The target is a bacterial YdhG-like domain-containing protein.

Target sequence: MKISRPIHPDFLSLLAFKDPDLVYLFKDLREYILDLCPDSNELLYHTHALTAVFSISDKLSDAFCMLPIYTNHLNLGFNKGTLLKDPEKLLTGTGNLIRHINVNEPGDYRNPKVEDLIKEAVDFAKKDMDRPTKSTGKTISKIKKKQY

Starting minibinder sequence: MNEELYLKLLDEFEKDAPTFDPFEVAMNMDHLVQEAKYNASPELKERAREVFRRLKARRPEVLKYYKEDHF

In silico complex, binder last:
């Protein structure tokens, strides 16, 4: 079975300004996440980084992971990473909530340990959400049209 | 990295962050830290820390979700 969800045009146009190796990696990691979580909603931001956020609802408070693409690196971010058990200790970071895995090649995330961590993050988001809602695999762009 | 643009984004963040929900503040703060982590001068990192400290002082009720200054 193939689930195809194209990258939103506003996001795609901004990807053109990023390092091509990071863009390749972003696209592959995005496919991986969507294969694991085909009903997740994709929330797109370009406020302080170009990022695709994956949520079990249309709200950021229910997000389970995100793909911020920076000038020189890409993270697989976990929006509530400090609250995950993370039994394999994959997560790094120093904040009060967000953790991440810095990714440099597909092998950094295409493995059973990262798969299990994403599933944990989804399960946590479902338990943590205020109102039960179902995501429908939508892409919601919050990207402002005036980019510099 | 474009440091002038980064300083502009810091100013915008400080202006806008009091109106963001806590999860958006946390996400944007993390983005600002992560963008600067490998390429920002010590001076730029200190400017970011000043912004984060001022925000922490102004909005203590939302700080449970803010990332601490950990460059």
């Amino acid at each position: 079975m193939k689930i195809s969800r194209p990258i939103h045009p506003d996001f795609l146009s901004l990807l053109a300004f990023k390092d091509p190796d990071l863009v390749y990696l972003f696209k592959d990691l995005r496919e991986y996440i969507l294969d694991l979580c085909p009903d997740s909603n994709e929330l797109l931001y370009h406020t302080h980084a170009l990022t695709a956020v994956f949520s079990i609802s249309d709200k950021l408070s229910d997000a389970f992971c995100m793909l911020p693409i920076y000038t020189n690196h890409l993270n697989l971010g976990f929006n509530k990473g400090t609250l995950l058990k993370d039994p394999e200790k994959l997560l790094t970071g120093t904040g009060n909530l967000i953790r991440h895995i810095n990714v440099n090649e597909p092998g950094d995330y295409r493995n059973p340990k990262v798969e299990d961590l994403i599933k944990e993050a989804v399960d946590f988001a479902k338990k943590d959400m205020d109102r039960p809602t179902k995501s429908t695999g939508k892409t919601i762009s919050k990207i402002k049209k005036k980019q510099y | 990295m474009n440091e002038e643009l980064y300083l502009k984004l810091l100013d915008e963040f400080e202006k806008d962050a009091p109106t963001f929900d806590p999860f958006e503040v946390a996400m944007n703060m993390d983005h600002l830290v992560q963008e600067a982590k490998y390429n920002a001068s010590p001076e730029l990192k200190e400017r970011a820390r000043e912004v984060f400290r001022r925000l922490k002082a102004r909005r203590p009720e939302v700080l449970k979700y803010y990332k601490e200054d950990h460059f």

All structures and binding effects here are model predictions, and experiments might show something different.

The first mutant, Met27Phe + His31Phe + Leu32Phe, is a poorer predicted binder than the starting design. All three positions lie in the binder's second helix. Phe27 keeps methionine's contacts with target Tyr45, Leu60 and Met66 and adds Thr51 and Val53, while Phe32 still meets target His48. Phe31, however, loses histidine's contacts with target Thr51 and Pro68, which may outweigh the gain.

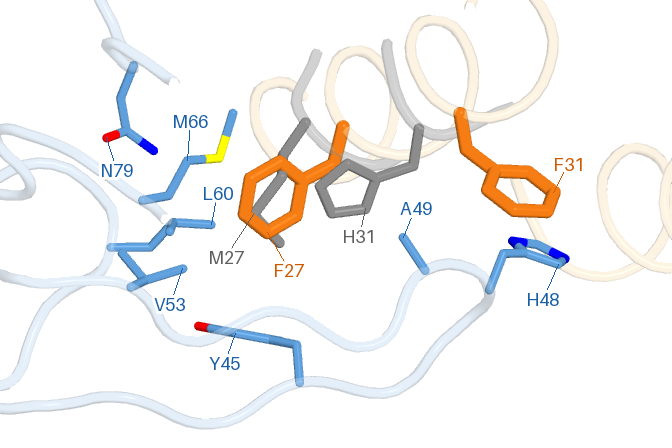
Met27Phe + His31Phe, with old side chains gray, new ones orange, and target residues including Tyr45, His48, Val53 and Met66 blue. These views use one predicted model apiece and draw its polar contacts as dashes; the text goes by what most predictions agree on, which may be fewer bonds.

Leu9Lys + Asp16Glu, in the first helix, is expected to help and is carried forward. Lys9, like the leucine before it, only grazes the target. Asp16 has no stable contact, whereas the longer Glu16 hydrogen-bonds to target His48. That extra reach is a plausible explanation, though the mutations are not tested separately.

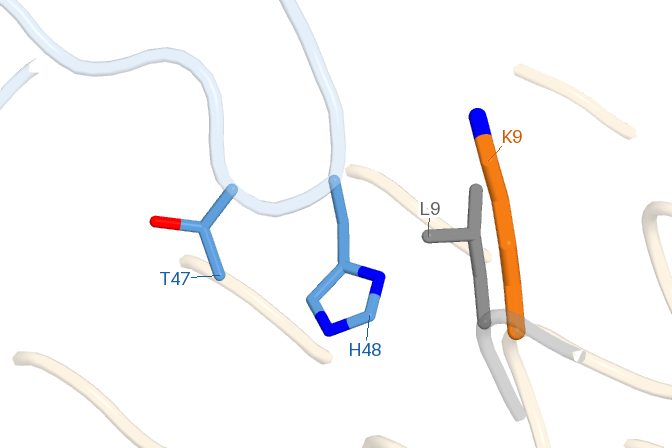
Leu9Lys beside target Thr47 and His48.

Met27Glu is a far poorer predicted binder than the best design so far. Binder Met27 rests against target Tyr45, Leu60 and Met66, and with glutamate there the binder cannot be placed reliably. The likely reason is the cost of burying a charge in this hydrophobic patch.

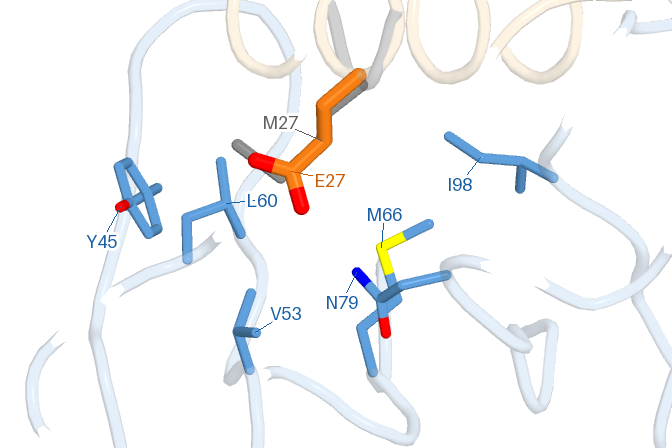
Met27Glu laid onto the earlier pose, among target residues including Tyr45, Leu60 and Met66.

Phe23Gln + Glu35Ala, in the second helix, is expected to hurt. Gln23 stays against target Leu60 and Ser61 but lacks the ring's contacts with Lys80 and Leu97. Ala35 touches target His48 and Tyr70 but cannot make glutamate's hydrogen bonds to the side chain and backbone of target Thr71. Either loss could be responsible.

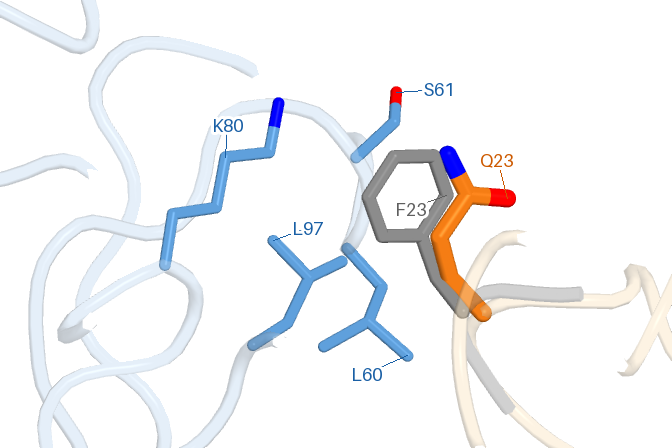
Phe23Gln with target Leu60, Ser61, Lys80 and Leu97.

Combining Phe23Val + Gln34Asp + Tyr38Ile gives a poorer predicted binder. The small Val23 misses target Leu60 and Leu97. Asp34 gives up glutamine's hydrogen bond to target Asn75 and its contacts with Tyr70 and His100, and Ile38 loses target His73. The binder shifts, drawing its Met27 away from target Tyr45 and Met66. Together, the shorter side chains seem unable to hold the original pose.

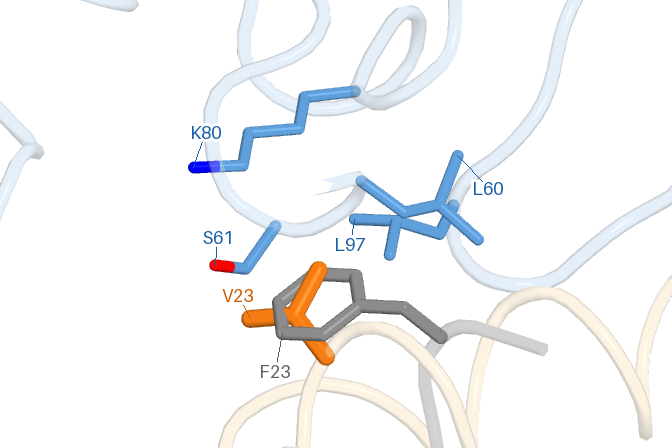
Phe23Val with target Leu60, Ser61, Lys80 and Leu97.

The Asn28His + Leu32Met mutant is a better predicted binder and becomes the best design so far. His28 keeps asparagine's contact with target Thr47 but not with His48, which Met32 touches as leucine did. The gains appear in the first helix: binder Tyr6 now lies against target His48 and hydrogen-bonds to it through its own backbone, and binder Lys9 bonds to the backbone of target Thr47. Although binder Phe13 and His31 lose touch with target His48, the helices may settle better around this loop.

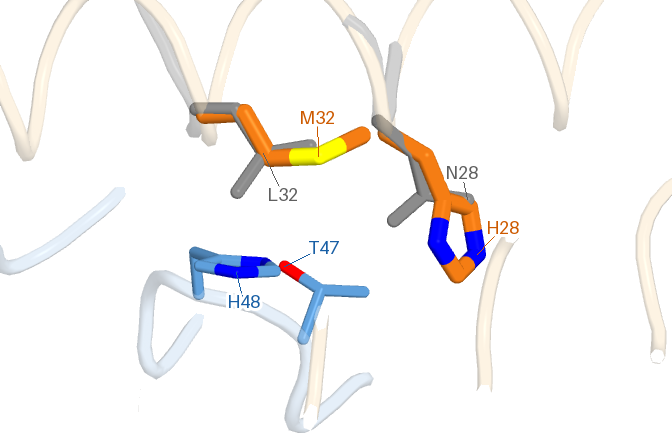
Asn28His + Leu32Met beside target Thr47 and His48.

At the binder's N-terminus, Met1Phe is expected to hurt. Both side chains only brush target Thr71, and the mutant even gains some contacts elsewhere, so the contacts do not explain the result.

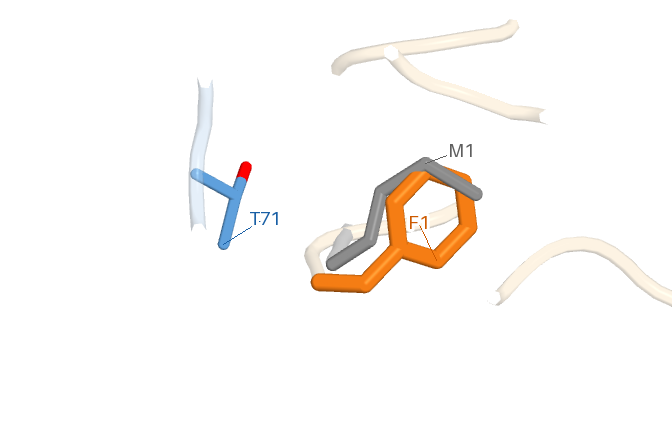
Met1Phe near target Thr71.

Glu24Tyr + Met32Tyr + Glu68Asn makes a much poorer predicted binder. Glu24 lies against target Tyr45 and Leu60, and Met32 against target His48. The mutant docks differently, with Tyr24 just skimming target His48, Tyr32 lacking a stable partner, and Asn68, in a binder loop, coming marginally into reach of target Asp130. The bulky rings may not fit the original arrangement.

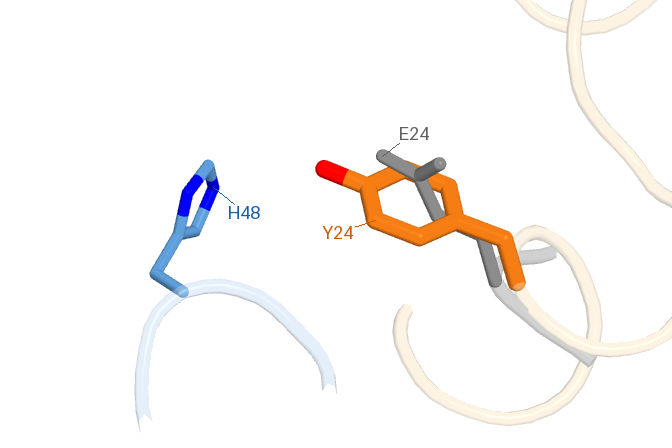
Glu24Tyr near target His48, with the old binder laid onto the new pose.

Glu16Tyr leaves predicted binding essentially unchanged and is not kept. In the best design so far, Glu16 forms a salt bridge with target Lys144. Tyr16 only grazes target Lys146, while binder Glu12, Phe13 and Phe20 pick up target Tyr148. Either the salt bridge matters little or these contacts make up for it.

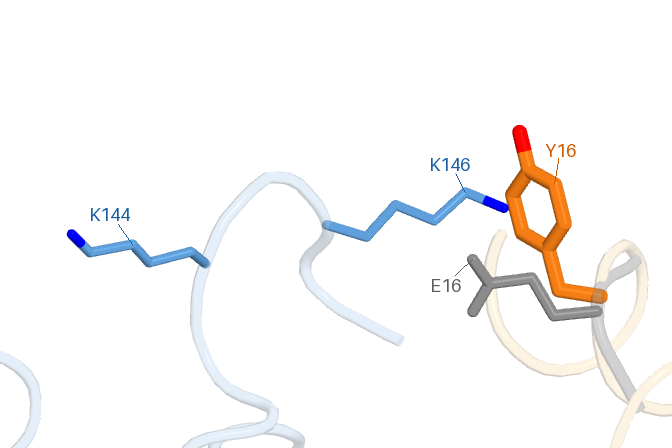
Glu16Tyr with target Lys144 and Lys146.

In the binder's C-terminal loop, Tyr65Leu is expected to help, and it is kept. Leucine sits against target Leu97 as tyrosine did, a reasonable hydrophobic pairing, and binder His31 gains a contact with target Thr47. These modest differences do not clearly account for the improvement.

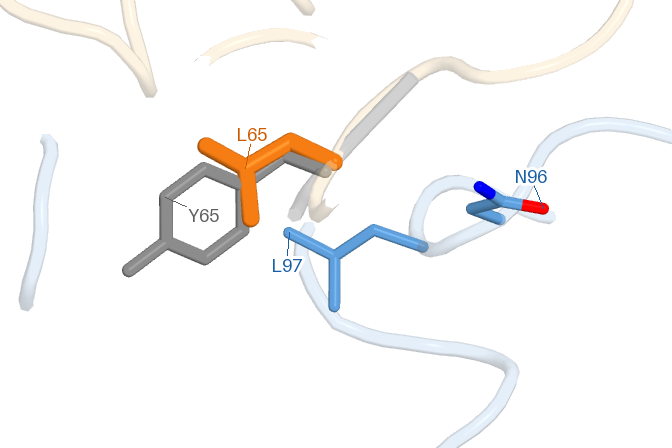
Tyr65Leu beside target Asn96 and Leu97.

Glu24Met is expected to hurt badly. Glutamate lies against target Tyr45 and Leu60, but methionine finds no lasting contact despite being more hydrophobic. Binder His31 also loses target Thr47, and binder Gln34 its hydrogen bond to target Asn75. This suggests that Glu24 helps seat the second helix, though the contacts do not show how.

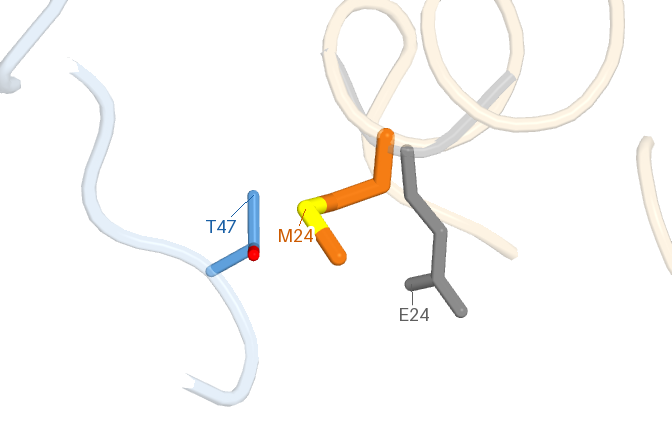
Glu24Met near target Thr47, with the old binder laid onto the new pose.

With Gln34Glu + Tyr38Glu, the design is a poorer predicted binder. Glu34 keeps glutamine's contacts with target Tyr70 and Asn75 and adds a hydrogen bond to target His73, but Glu38 loses tyrosine's contact with that histidine. The hydrogen bonds from binder Tyr6 and Lys9 also disappear. Removing the ring, or placing two acids a helical turn apart, may cost more than the new bond returns.

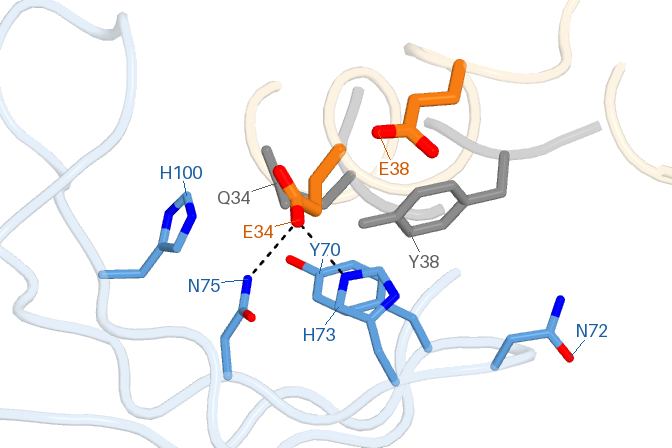
Gln34Glu + Tyr38Glu with target residues including Tyr70, His73 and Asn75.

Lys9Gln + Glu16Arg is expected to hurt. Gln9 still touches target His48 but lacks lysine's hydrogen bond to the backbone of target Thr47. Arg16 puts a positive charge near target Lys144, turning a salt bridge into a likely repulsion. Both changes could contribute.

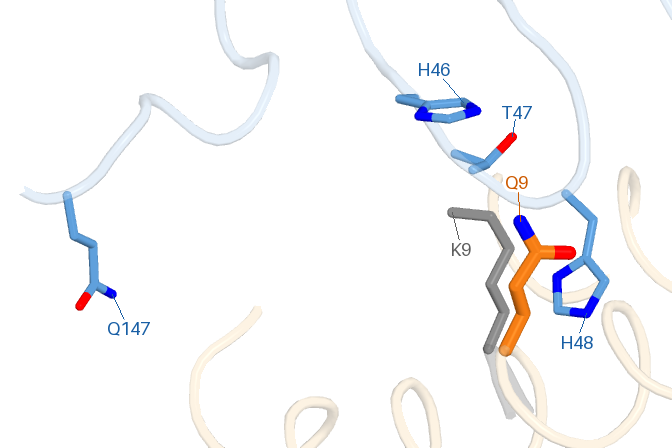
Lys9Gln with target His46, Thr47, His48 and Gln147.

Gln34Glu + Val62Ala + Leu65Tyr yields a better predicted binder, and all three mutations are carried forward. Glu34 again hydrogen-bonds to target His73 as well as Asn75, this time with binder Tyr38 in place. The restored Tyr65 still meets target Leu97 and forms a backbone-to-backbone hydrogen bond with target Asn96, while binder Leu63 loses its bond to that residue. Position 62 has no stable target contact before or after. Binder Lys9 moves its bond to the backbone of target His46, and binder Asn39 bonds to target Asn72. The richer polar network may explain the gain, but no single mutation can be credited.

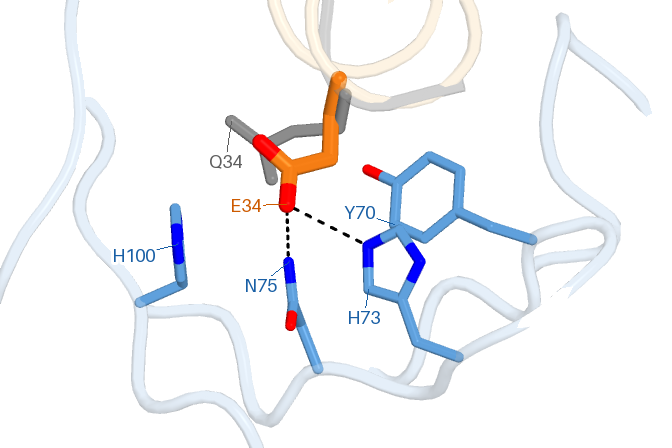
Gln34Glu with target Tyr70, His73, Asn75 and His100.

Glu24Phe + Glu35Asp + Tyr38Leu is a far poorer predicted binder than the best design so far. Phe24 keeps target Leu60 and adds Tyr45 and Thr47, but the shorter Asp35 loses target Tyr70 and the bonds to Thr71, and Leu38 leaves target His73. The binder shifts, and its Tyr6 and Lys9 lose their hydrogen bonds. Added hydrophobic contact apparently cannot offset these losses.

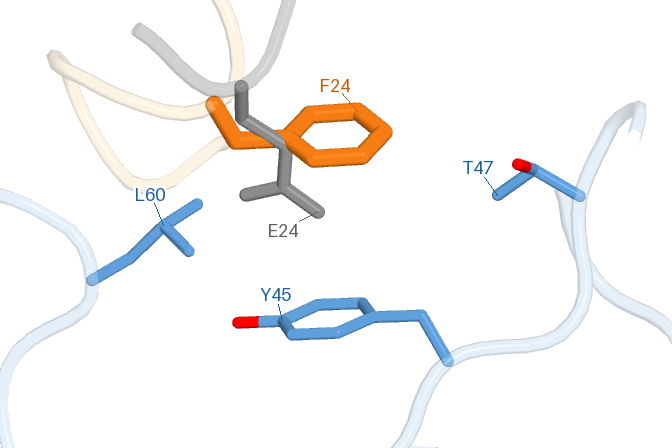
Glu24Phe with target Tyr45, Thr47 and Leu60.

The pair Lys9Asn + Val33Leu is expected to hurt considerably. Asn9 still touches target His48 but loses both the contact with target His46 and the bond to its backbone, probably because it is too short. Val33 only brushes target Thr94, and Leu33 has no stable contact. The contacts point toward position 9, though an effect of Leu33 within the binder is possible.

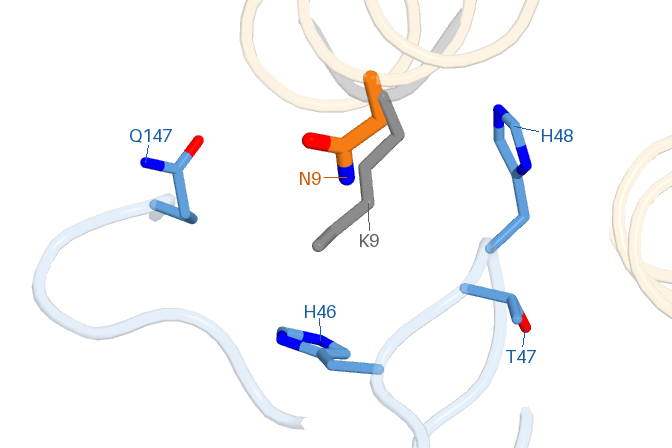
Lys9Asn with target His46, Thr47, His48 and Gln147.

Lys67His is expected to make little difference and is not adopted. In this binder loop, either residue lies against target Asn96 and bonds to it through the binder backbone, which needs no particular side chain. Histidine adds a side-chain hydrogen bond to the same residue without evident benefit.

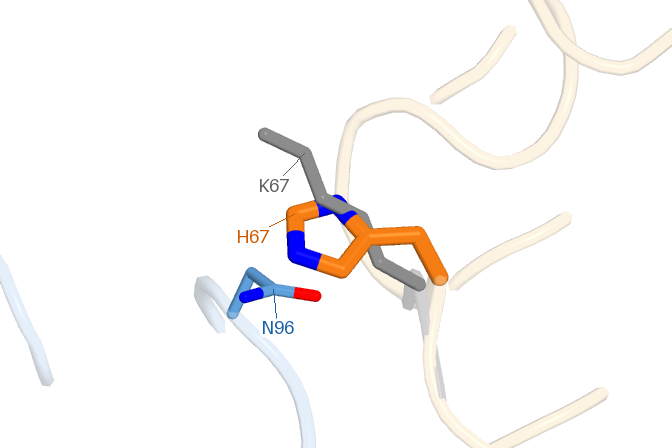
Lys67His beside target Asn96.

Glu24Leu + Glu35Asp + Asn39Tyr produces a much poorer predicted binder. Leu24 keeps target Leu60 and adds Tyr45. Asp35 bonds to target His48, abandoning Tyr70 and Thr71, and Tyr39 loses asparagine's hydrogen bond to target Asn72. The bonds from binder Tyr6 and Lys9 go too. Aspartate seems too short to stand in for Glu35, although any of the three mutations may contribute.

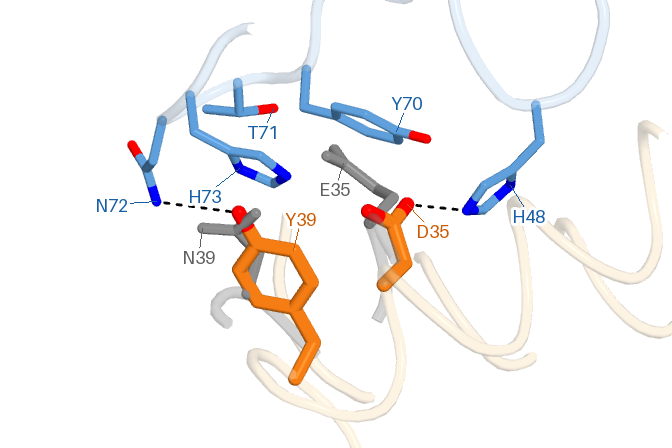
Glu35Asp + Asn39Tyr with target His48, Tyr70, Thr71, Asn72 and His73.

The best design overall differs from the start by Leu9Lys + Asp16Glu + Asn28His + Leu32Met + Gln34Glu + Val62Ala, with position 65 back at tyrosine. It is a far better predicted binder than the starting design, and its interface is modelled with confidence.

Final sequence: MNEELYLKKLDEFEKEAPTFDPFEVAMHMDHMVEEAKYNASPELKERAREVFRRLKARRPEALKYYKEDHF

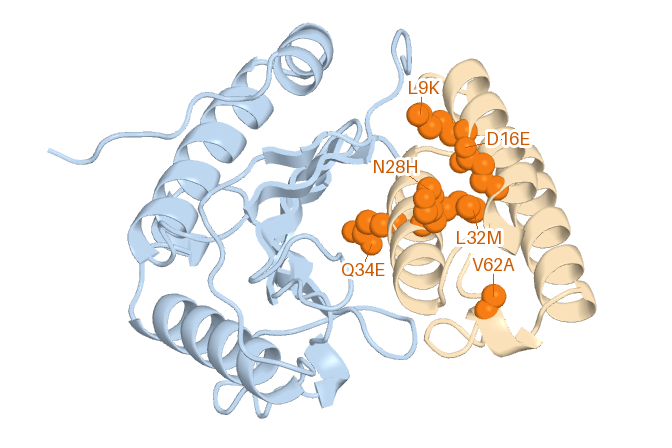
The final complex, with the target pale blue, the binder pale orange, and side chains that differ from the start as orange spheres.

Against this target, the predictions favor a binder whose second helix pairs hydrophobic contact with well-placed hydrogen bonds. Binder Met27 covers target Tyr45, Leu60 and Met66, binder Phe23 reaches target Lys80 and Leu97, and binder His31 fits against target Thr51, Pro68 and Tyr70. Further along, glutamates at binder positions 34 and 35 bond to target His73, Asn75 and Thr71, supported by an aromatic ring at 38 and asparagine at 39. The target's His46 to His48 stretch is best served by binder Tyr6, a long Lys9, and His28 together with Met32. Binder positions 16, 65 and 67 each tolerate an alternative side chain.

The predictions most clearly disfavor an acid at binder position 27 and replacement of Glu24, where methionine alone, and tyrosine, phenylalanine or leucine in combinations, all give far poorer predicted binders. On the evidence of combined mutations only, they also argue against shorter side chains at binder positions 9, 23 and 35, and against removing the ring at 38.